Swapping side chains in a minibinder against a winged helix-turn-helix protein

The target is a winged helix-turn-helix domain-containing protein from Pseudomonadota, possibly one domain of it.

Target sequence: MTARLRYQVRIMLDDKIALGPGKASLLEAIGRHGSISAAAREMGMSYTRAWALVDAMNRCFRQPLVLTVTGGKRGGGAEVSEAGYEVLRQYRAMEAAADGALEGLFDAMRPSLRDRPDLPEESSR

Starting binder, 85 residues: EYKDEYDRGDAARDRAIKALKEEAGLKDEELQKPLPLMVGKEAVNFKTPGYLVKVTKDKVEVRKATKEDIEKVEKIAEKLEKGFD

The target site is mostly helical. One side presents Ser37, Arg41, Tyr47 and Trp51, with a nearby loop carrying Gly75. The other includes Gly20 to Lys23, Arg49 and Leu53.

All structures and binding effects here are computed, not measured. Each step applies its swaps to the running best, initially the starting binder.

1. Problem: In binder helix 1, Asp7 forms a salt bridge with target Arg41, the Gly9 backbone hydrogen-bonds to target Tyr47, and Arg13 rests on target Trp51. What is the predicted net effect of D7E/G9A/R13I on binding? Solution: Essentially none, so the running best stays. Glu7 loses the salt bridge, while Ala9 and Ile13 meet target Tyr47, which binder Tyr6 no longer touches. New nonpolar contacts may offset the losses.

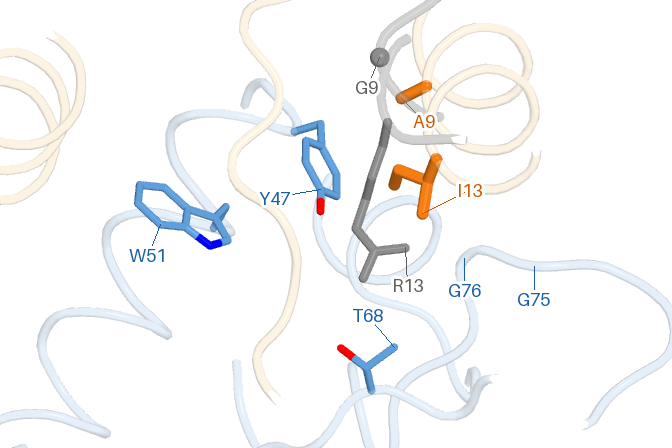
R13I and G9A near target Tyr47, Trp51 and Gly76, with old side chains gray, new ones orange and target residues blue. The close-ups each come from a single predicted structure, whose polar contacts are dashed; the text follows the consensus of the predictions, so the two can differ.

2. Problem: Binder Tyr6, in helix 1, lies against target Ser37, Ala40, Arg41 and Tyr47 and hydrogen-bonds to the Met45 backbone. Binder Asp28 and Gln32, in helix 2, graze the target around Thr68 and Thr70. Is Y6T/D28M/Q32N predicted to bind more strongly? Solution: No, much more weakly. Met28 and Asn32 gain contact around target Thr68, but Thr6 hardly reaches the target, and binder Asp4 loses its salt bridge to target Arg41. Threonine is probably too small to replace the ring.

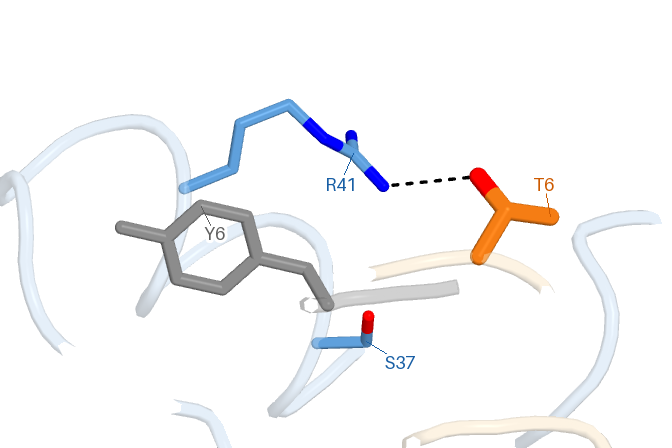
Y6T beside target Ser37 and Arg41, with the old binder laid onto the new pose.

3. Problem: Binder Gly9 bonds to target Tyr47. The binder's terminal Asp85 pairs with target Arg10 and hydrogen-bonds to target Gln8 and the backbone of Gly20, Gly22 and Lys23. Should G9V/D85Y make a better or a worse binder? Solution: A worse one, by prediction. Val9 contacts target Tyr47, and Tyr85 keeps some backbone bonds but loses target Gln8 and Arg10. A carboxylate seems better suited to this polar spot, though Val9 may share the blame.

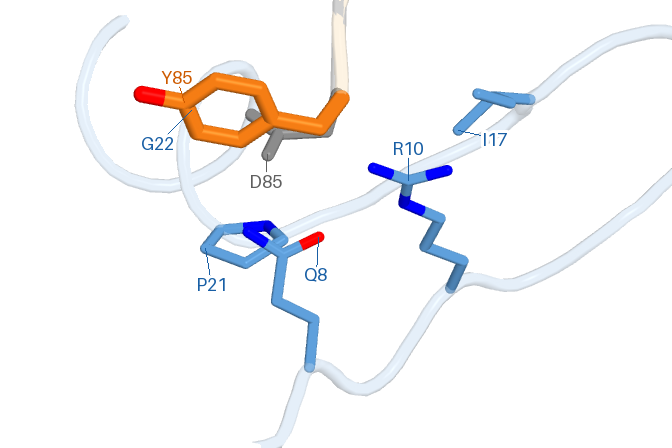
D85Y among target Gln8, Arg10, Pro21 and Gly22.

4. Problem: Binder Glu5, in helix 1, touches target Ser46, Tyr6 bonds to target Met45, and Asp28 skims target Thr70. Suppose E5D/Y6F/D28S is introduced: what happens to binding? Solution: It is predicted to weaken greatly. Neither Asp5 nor Phe6 holds a steady contact, and Ser28 stays peripheral. Phenylalanine lacks the hydroxyl that may anchor the ring, although the shorter Asp5 could also matter.

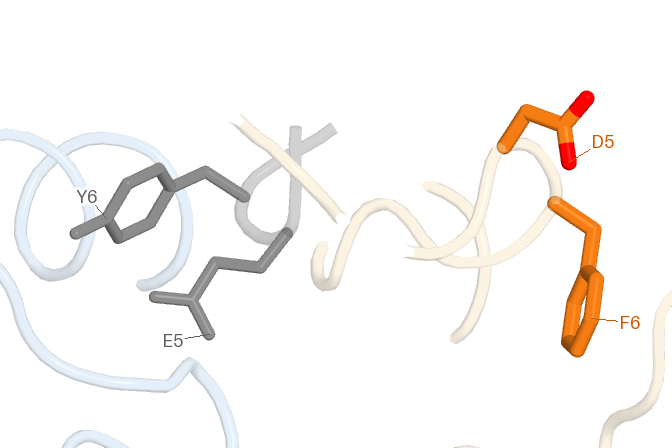
Y6F and E5D, with the old binder laid onto the new pose and no target residue close enough to draw.

5. Problem: Binder Asp10, in helix 1, hydrogen-bonds to target Ser37 and touches Gly75, while binder Leu31, in helix 2, brushes target Thr68. In what direction, if any, does D10K/L31T move predicted binding? Solution: Sharply downward. The binder cannot be placed reliably, so its new contacts are unknown. A long, positive lysine plausibly fits poorly where a short acid accepts a hydrogen bond.

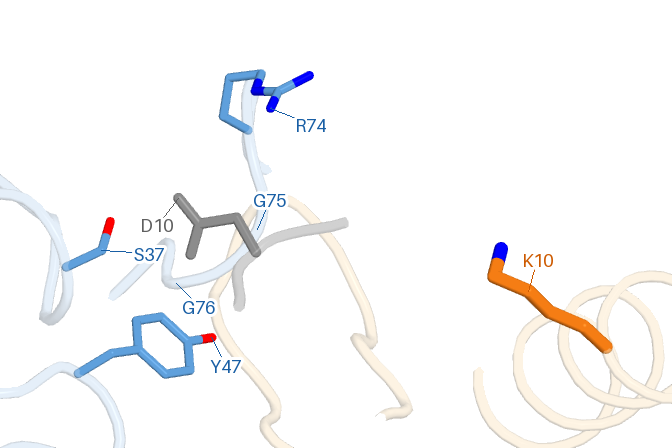
D10K near target Ser37, Arg74 and Gly75, with the variant laid onto the earlier design's pose.

6. Problem: Binder Gln32 grazes target Leu67 and Thr68. In binder helix 3, Glu74 pairs with target Arg59 and Glu81 touches target Ala56. What is the verdict on Q32P/E74A/E81Y: tighter, looser or the same? Solution: Far looser in the prediction, with no dependable bound arrangement. Proline may disturb helix 2, alanine cannot form a salt bridge, and tyrosine adds bulk, but these effects cannot be separated.

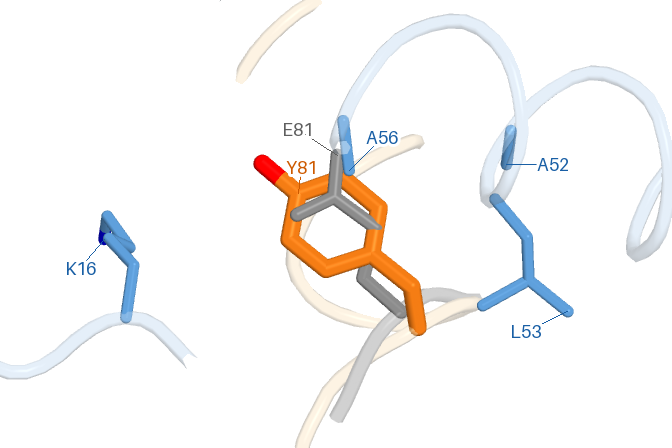
E81Y with target Lys16, Ala52, Leu53 and Ala56.

7. Problem: Binder Tyr6 and Asp10 hydrogen-bond to target Met45 and Ser37 respectively, and Met38, in binder strand 1, just reaches target Thr48. What net effect is expected from Y6F/D10A/M38V? Solution: A large predicted loss in binding, with the binder's position uncertain. Removing hydrogen-bonding groups from neighbouring turns of helix 1 is a likely cause.

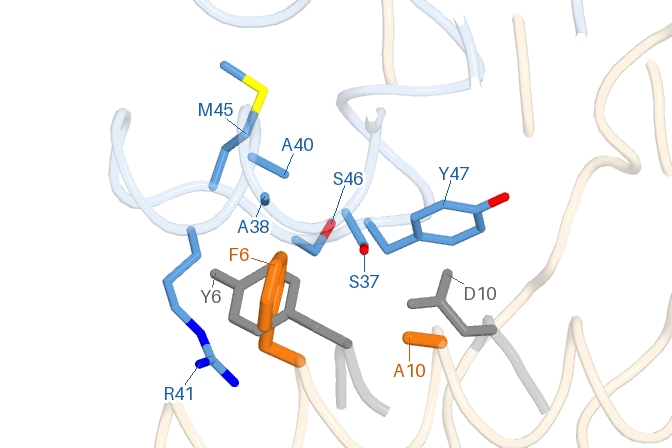
Y6F and D10A with target Ser37, Arg41, Met45 and Tyr47.

8. Problem: Binder Tyr6 bonds to target Met45, Arg13 rests on target Trp51, and Asp85 engages target Gln8 and Arg10. Is Y6V/R13L/D85V predicted to bind more strongly? Solution: No, more weakly. Val6 touches target Ser37, Ala38 and Arg41 without the Met45 bond, and Leu13 leaves target Trp51. Val85 retains backbone hydrogen bonds but no salt bridge. Nonpolar contact apparently does not repay the lost polar interactions.

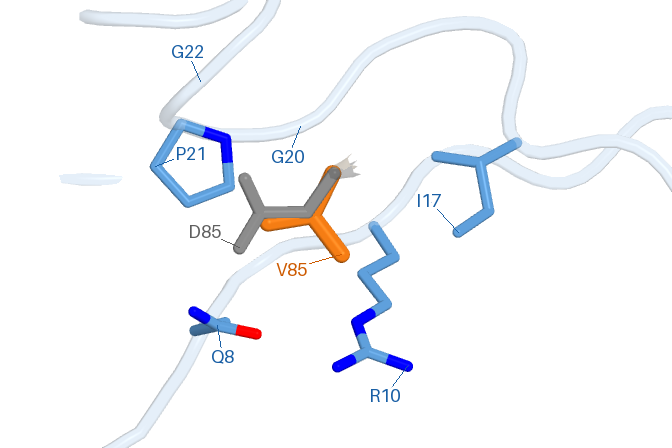
D85V near target Gln8, Arg10, Gly20 and Pro21.

9. Problem: Binder Arg13 lies on target Trp51, and Leu80, in binder helix 3, nestles against target Thr48, Arg49 and Ala52. Does R13P/L80M make a better or a worse binder? Solution: A much worse one, by prediction, and no trustworthy complex emerges. Proline lacks the backbone NH that a helix needs and may distort helix 1. The effect of Met80 alone is unknown.

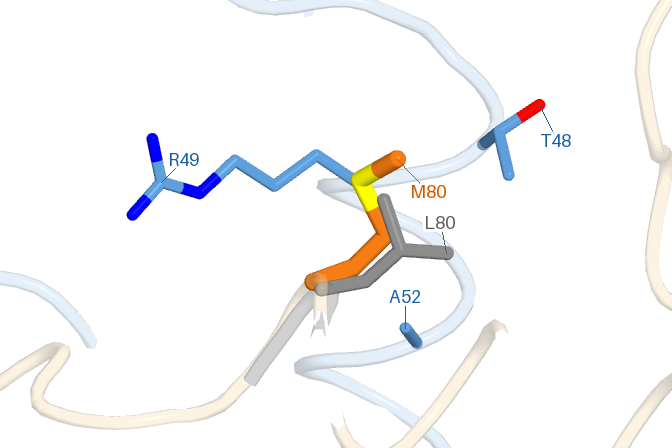
L80M beside target Thr48, Arg49 and Ala52.

10. Problem: Binder Asp4, in the opening loop, pairs with target Arg41, and Asp10 bonds to target Ser37. Suppose D4V/D10L is made: how does binding respond? Solution: It is expected to fall steeply. The binder has no convincing placement, and a reasonable guess is that hydrophobic side chains cannot satisfy the polar partners of these acids.

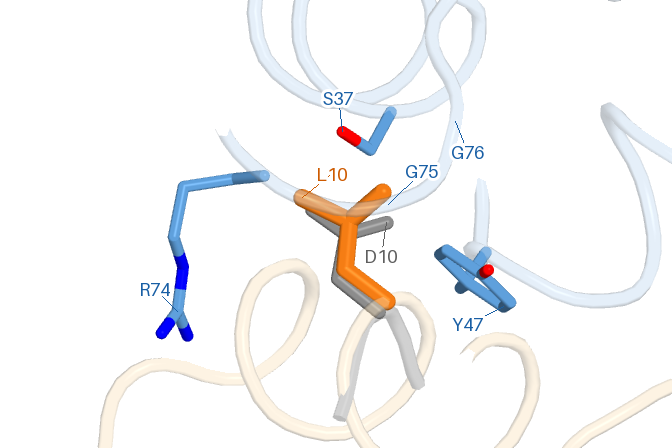
D10L near target Ser37, Tyr47 and Gly75, with the variant laid onto the earlier design's pose.

11. Problem: Binder Asp10 contacts target Ser37 and Gly75, while Leu37, in binder strand 1, skims target Thr48. Which way, if any, does D10L/L37F move predicted binding? Solution: Far downward, again without a reliable placement. Every variant replacing Asp10 fares very poorly despite different companion swaps, which suggests, without isolating it, that this aspartate is important.

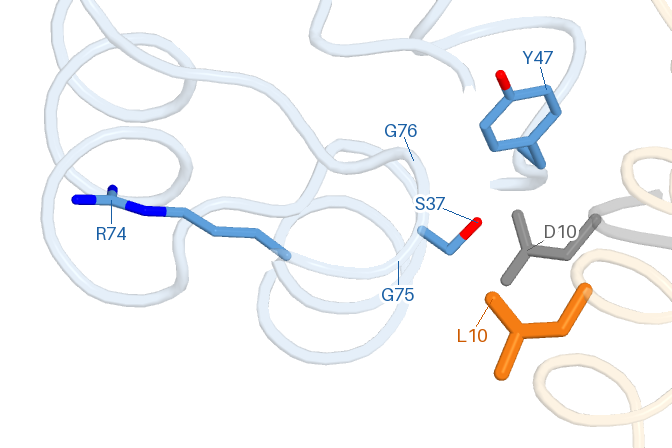
D10L with target Ser37, Tyr47 and the Arg74 to Gly76 loop.

12. Problem: Binder Asp14, in helix 1, hydrogen-bonds to the backbone of target Gly75. Binder Gln32 grazes target Leu67 and Thr68, and Lys82, in the binder's last loop, brushes target Arg49. Is D14E/Q32Y/K82R tighter, looser or the same? Solution: Tighter in the prediction, and it becomes the running best. Glu14 keeps the bond and also lies against target Gly75, the Tyr32 backbone bonds to target Thr68, and Arg82 stays marginal. Binder Glu5 and Asp10 gain contacts with target Tyr47. The longer acid may help seat helix 1, though no single swap can take the credit.

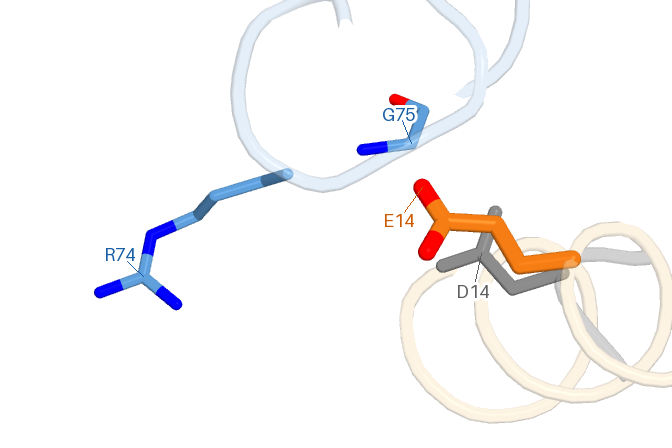
D14E beside target Arg74 and Gly75.

13. Problem: Binder Pro34, in a loop, only grazes target Trp51, as binder Met38 does target Thr48. What is the predicted net effect of P34V/M38E? Solution: A gain in binding, and both swaps are carried forward. Neither new side chain makes much contact, so their own interactions do not explain it. Elsewhere, binder Asp10, Pro36 and Glu81 settle against target Tyr47, Thr48 and Ala52 respectively, while the salt bridge to target Arg59 disappears. A small shift in seating may be responsible.

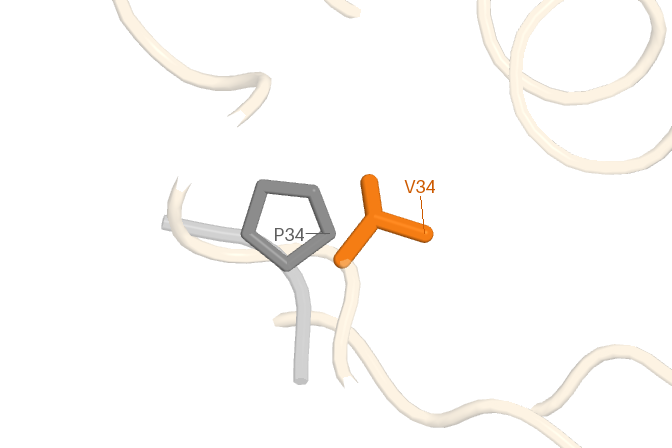
P34V, with no target residue close enough to draw.

14. Problem: In binder strand 1, Pro36 now lies against target Tyr47, Thr48 and Trp51, and Glu38 skims target Thr48. Binder Glu81 pairs with target Lys16 and touches Ala52 and Ala56. Is P36T/E38R/E81Q predicted to bind more strongly? Solution: No, more weakly. Thr36 loses target Thr48, Arg38 remains peripheral, and neutral Gln81 gives up the salt bridge. Binder Glu14 also loses its hydrogen bond. Together these losses seem to outweigh a restored bridge to target Arg59.

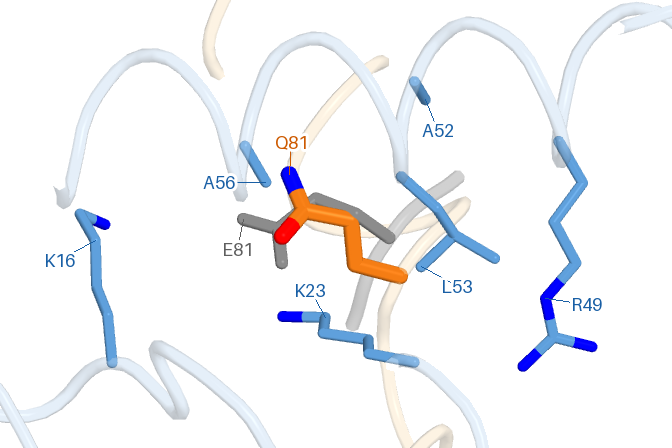
E81Q among target Lys16, Ala52, Leu53 and Ala56.

15. Problem: Binder Glu14 touches target Arg74 and bonds to Gly75, binder Leu35 in strand 1 meets target Asp55, and binder Glu81 pairs with target Lys16. Does E14Q/L35N/E81V make a better or a worse binder? Solution: Neither; predicted binding is comparable and the running best stays. Gln14 loses the hydrogen bond, Asn35 still meets target Asp55, and Val81 sits on target Ala52 and Leu53. Binder Glu78 takes over the bridge to target Lys16, which may provide compensation missing in step 14.

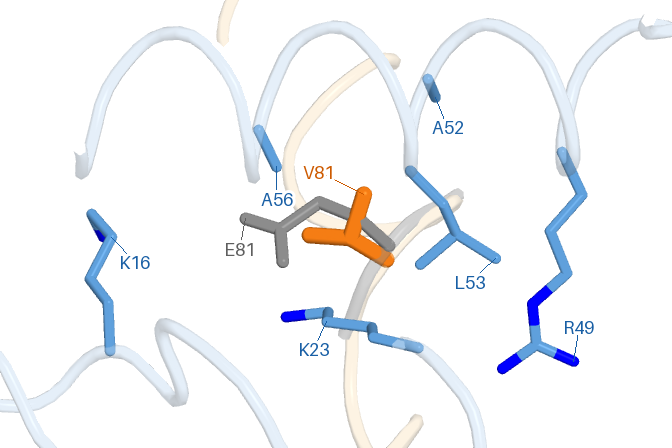
E81V among target Lys16, Ala52, Leu53 and Ala56.

16. Problem: Binder Leu35 touches target Asp55, and Phe84, in the binder's last loop, sits among target Gly22, Lys23, Met45, Arg49 and Leu53. Suppose L35M/F84Y is introduced: what happens to binding? Solution: Little change is predicted, and the swaps are not kept. Met35 additionally reaches target Trp51, while Tyr84 preserves the ring's contacts and bonds through its backbone to target Lys23. The pocket appears to accept either ring.

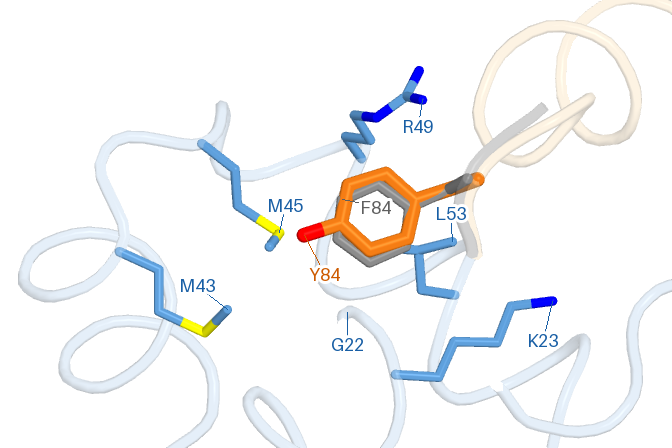
F84Y with target Gly22, Lys23, Met45, Arg49 and Leu53.

17. Problem: Binder Arg13 rests on target Trp51, and Arg82 brushes target Arg49. In what direction, if any, does R13E/R82D move predicted binding? Solution: Steeply downward. Glu13 keeps target Trp51, bonds to Tyr47 and touches Gly75, while Asp82 stays marginal. However, binder Glu14 loses target Gly75, and binder Asp10 no longer lies against target Tyr47. Another acid between these two may unsettle them by repulsion, although the charge reversal at position 82 could contribute.

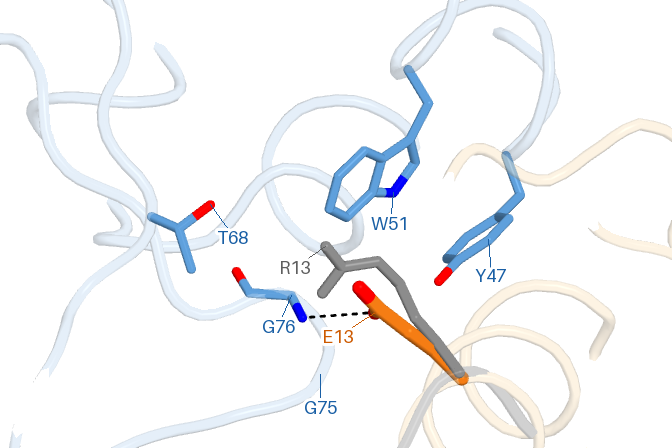
R13E near target Tyr47, Trp51 and Gly75.

The overall best is the design from step 13, carrying D14E/Q32Y/P34V/M38E/K82R. It is predicted to bind far better than the start, with a confidently modelled interface.

Final sequence: EYKDEYDRGDAARERAIKALKEEAGLKDEELYKVLPLEVGKEAVNFKTPGYLVKVTKDKVEVRKATKEDIEKVEKIAEKLERGFD

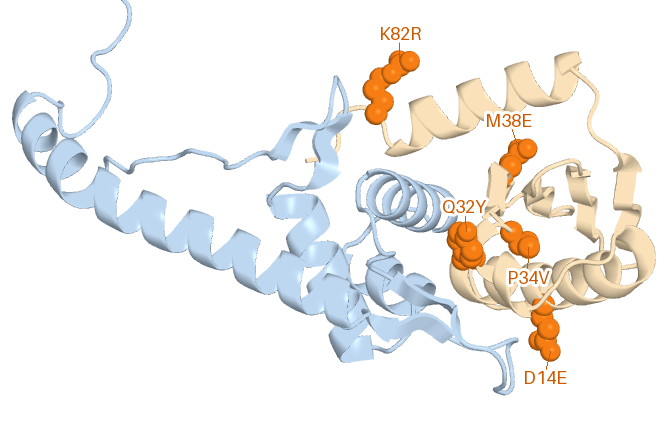
The final complex, with the target pale blue, the binder pale orange and side chains that differ from the start as orange spheres.

The predictions favor a binder that holds both sides of the site. On binder helix 1, they favor Tyr6, with a ring for packing and a hydroxyl for the target Met45 backbone, and a short acid at position 10 for target Ser37 and Tyr47. In the best design, binder Asp4 and Asp7 pair with target Arg41, Arg13 covers target Trp51, and Glu14 reaches target Gly75.

Across the rest of the site, the favored design has binder Pro36 and Leu80 against the target helix bearing Thr48, an acid such as Glu81 within reach of target Lys16, an aromatic ring at binder position 84, and Asp85 at the polar patch by target Gln8. Because swaps always come in groups, these preferences are inferences. The predictions argue against replacing binder Tyr6 or Asp10, placing proline or an acid at position 13, or making position 85 hydrophobic, and they suggest that extra peripheral contacts do not make up for a weakened anchor.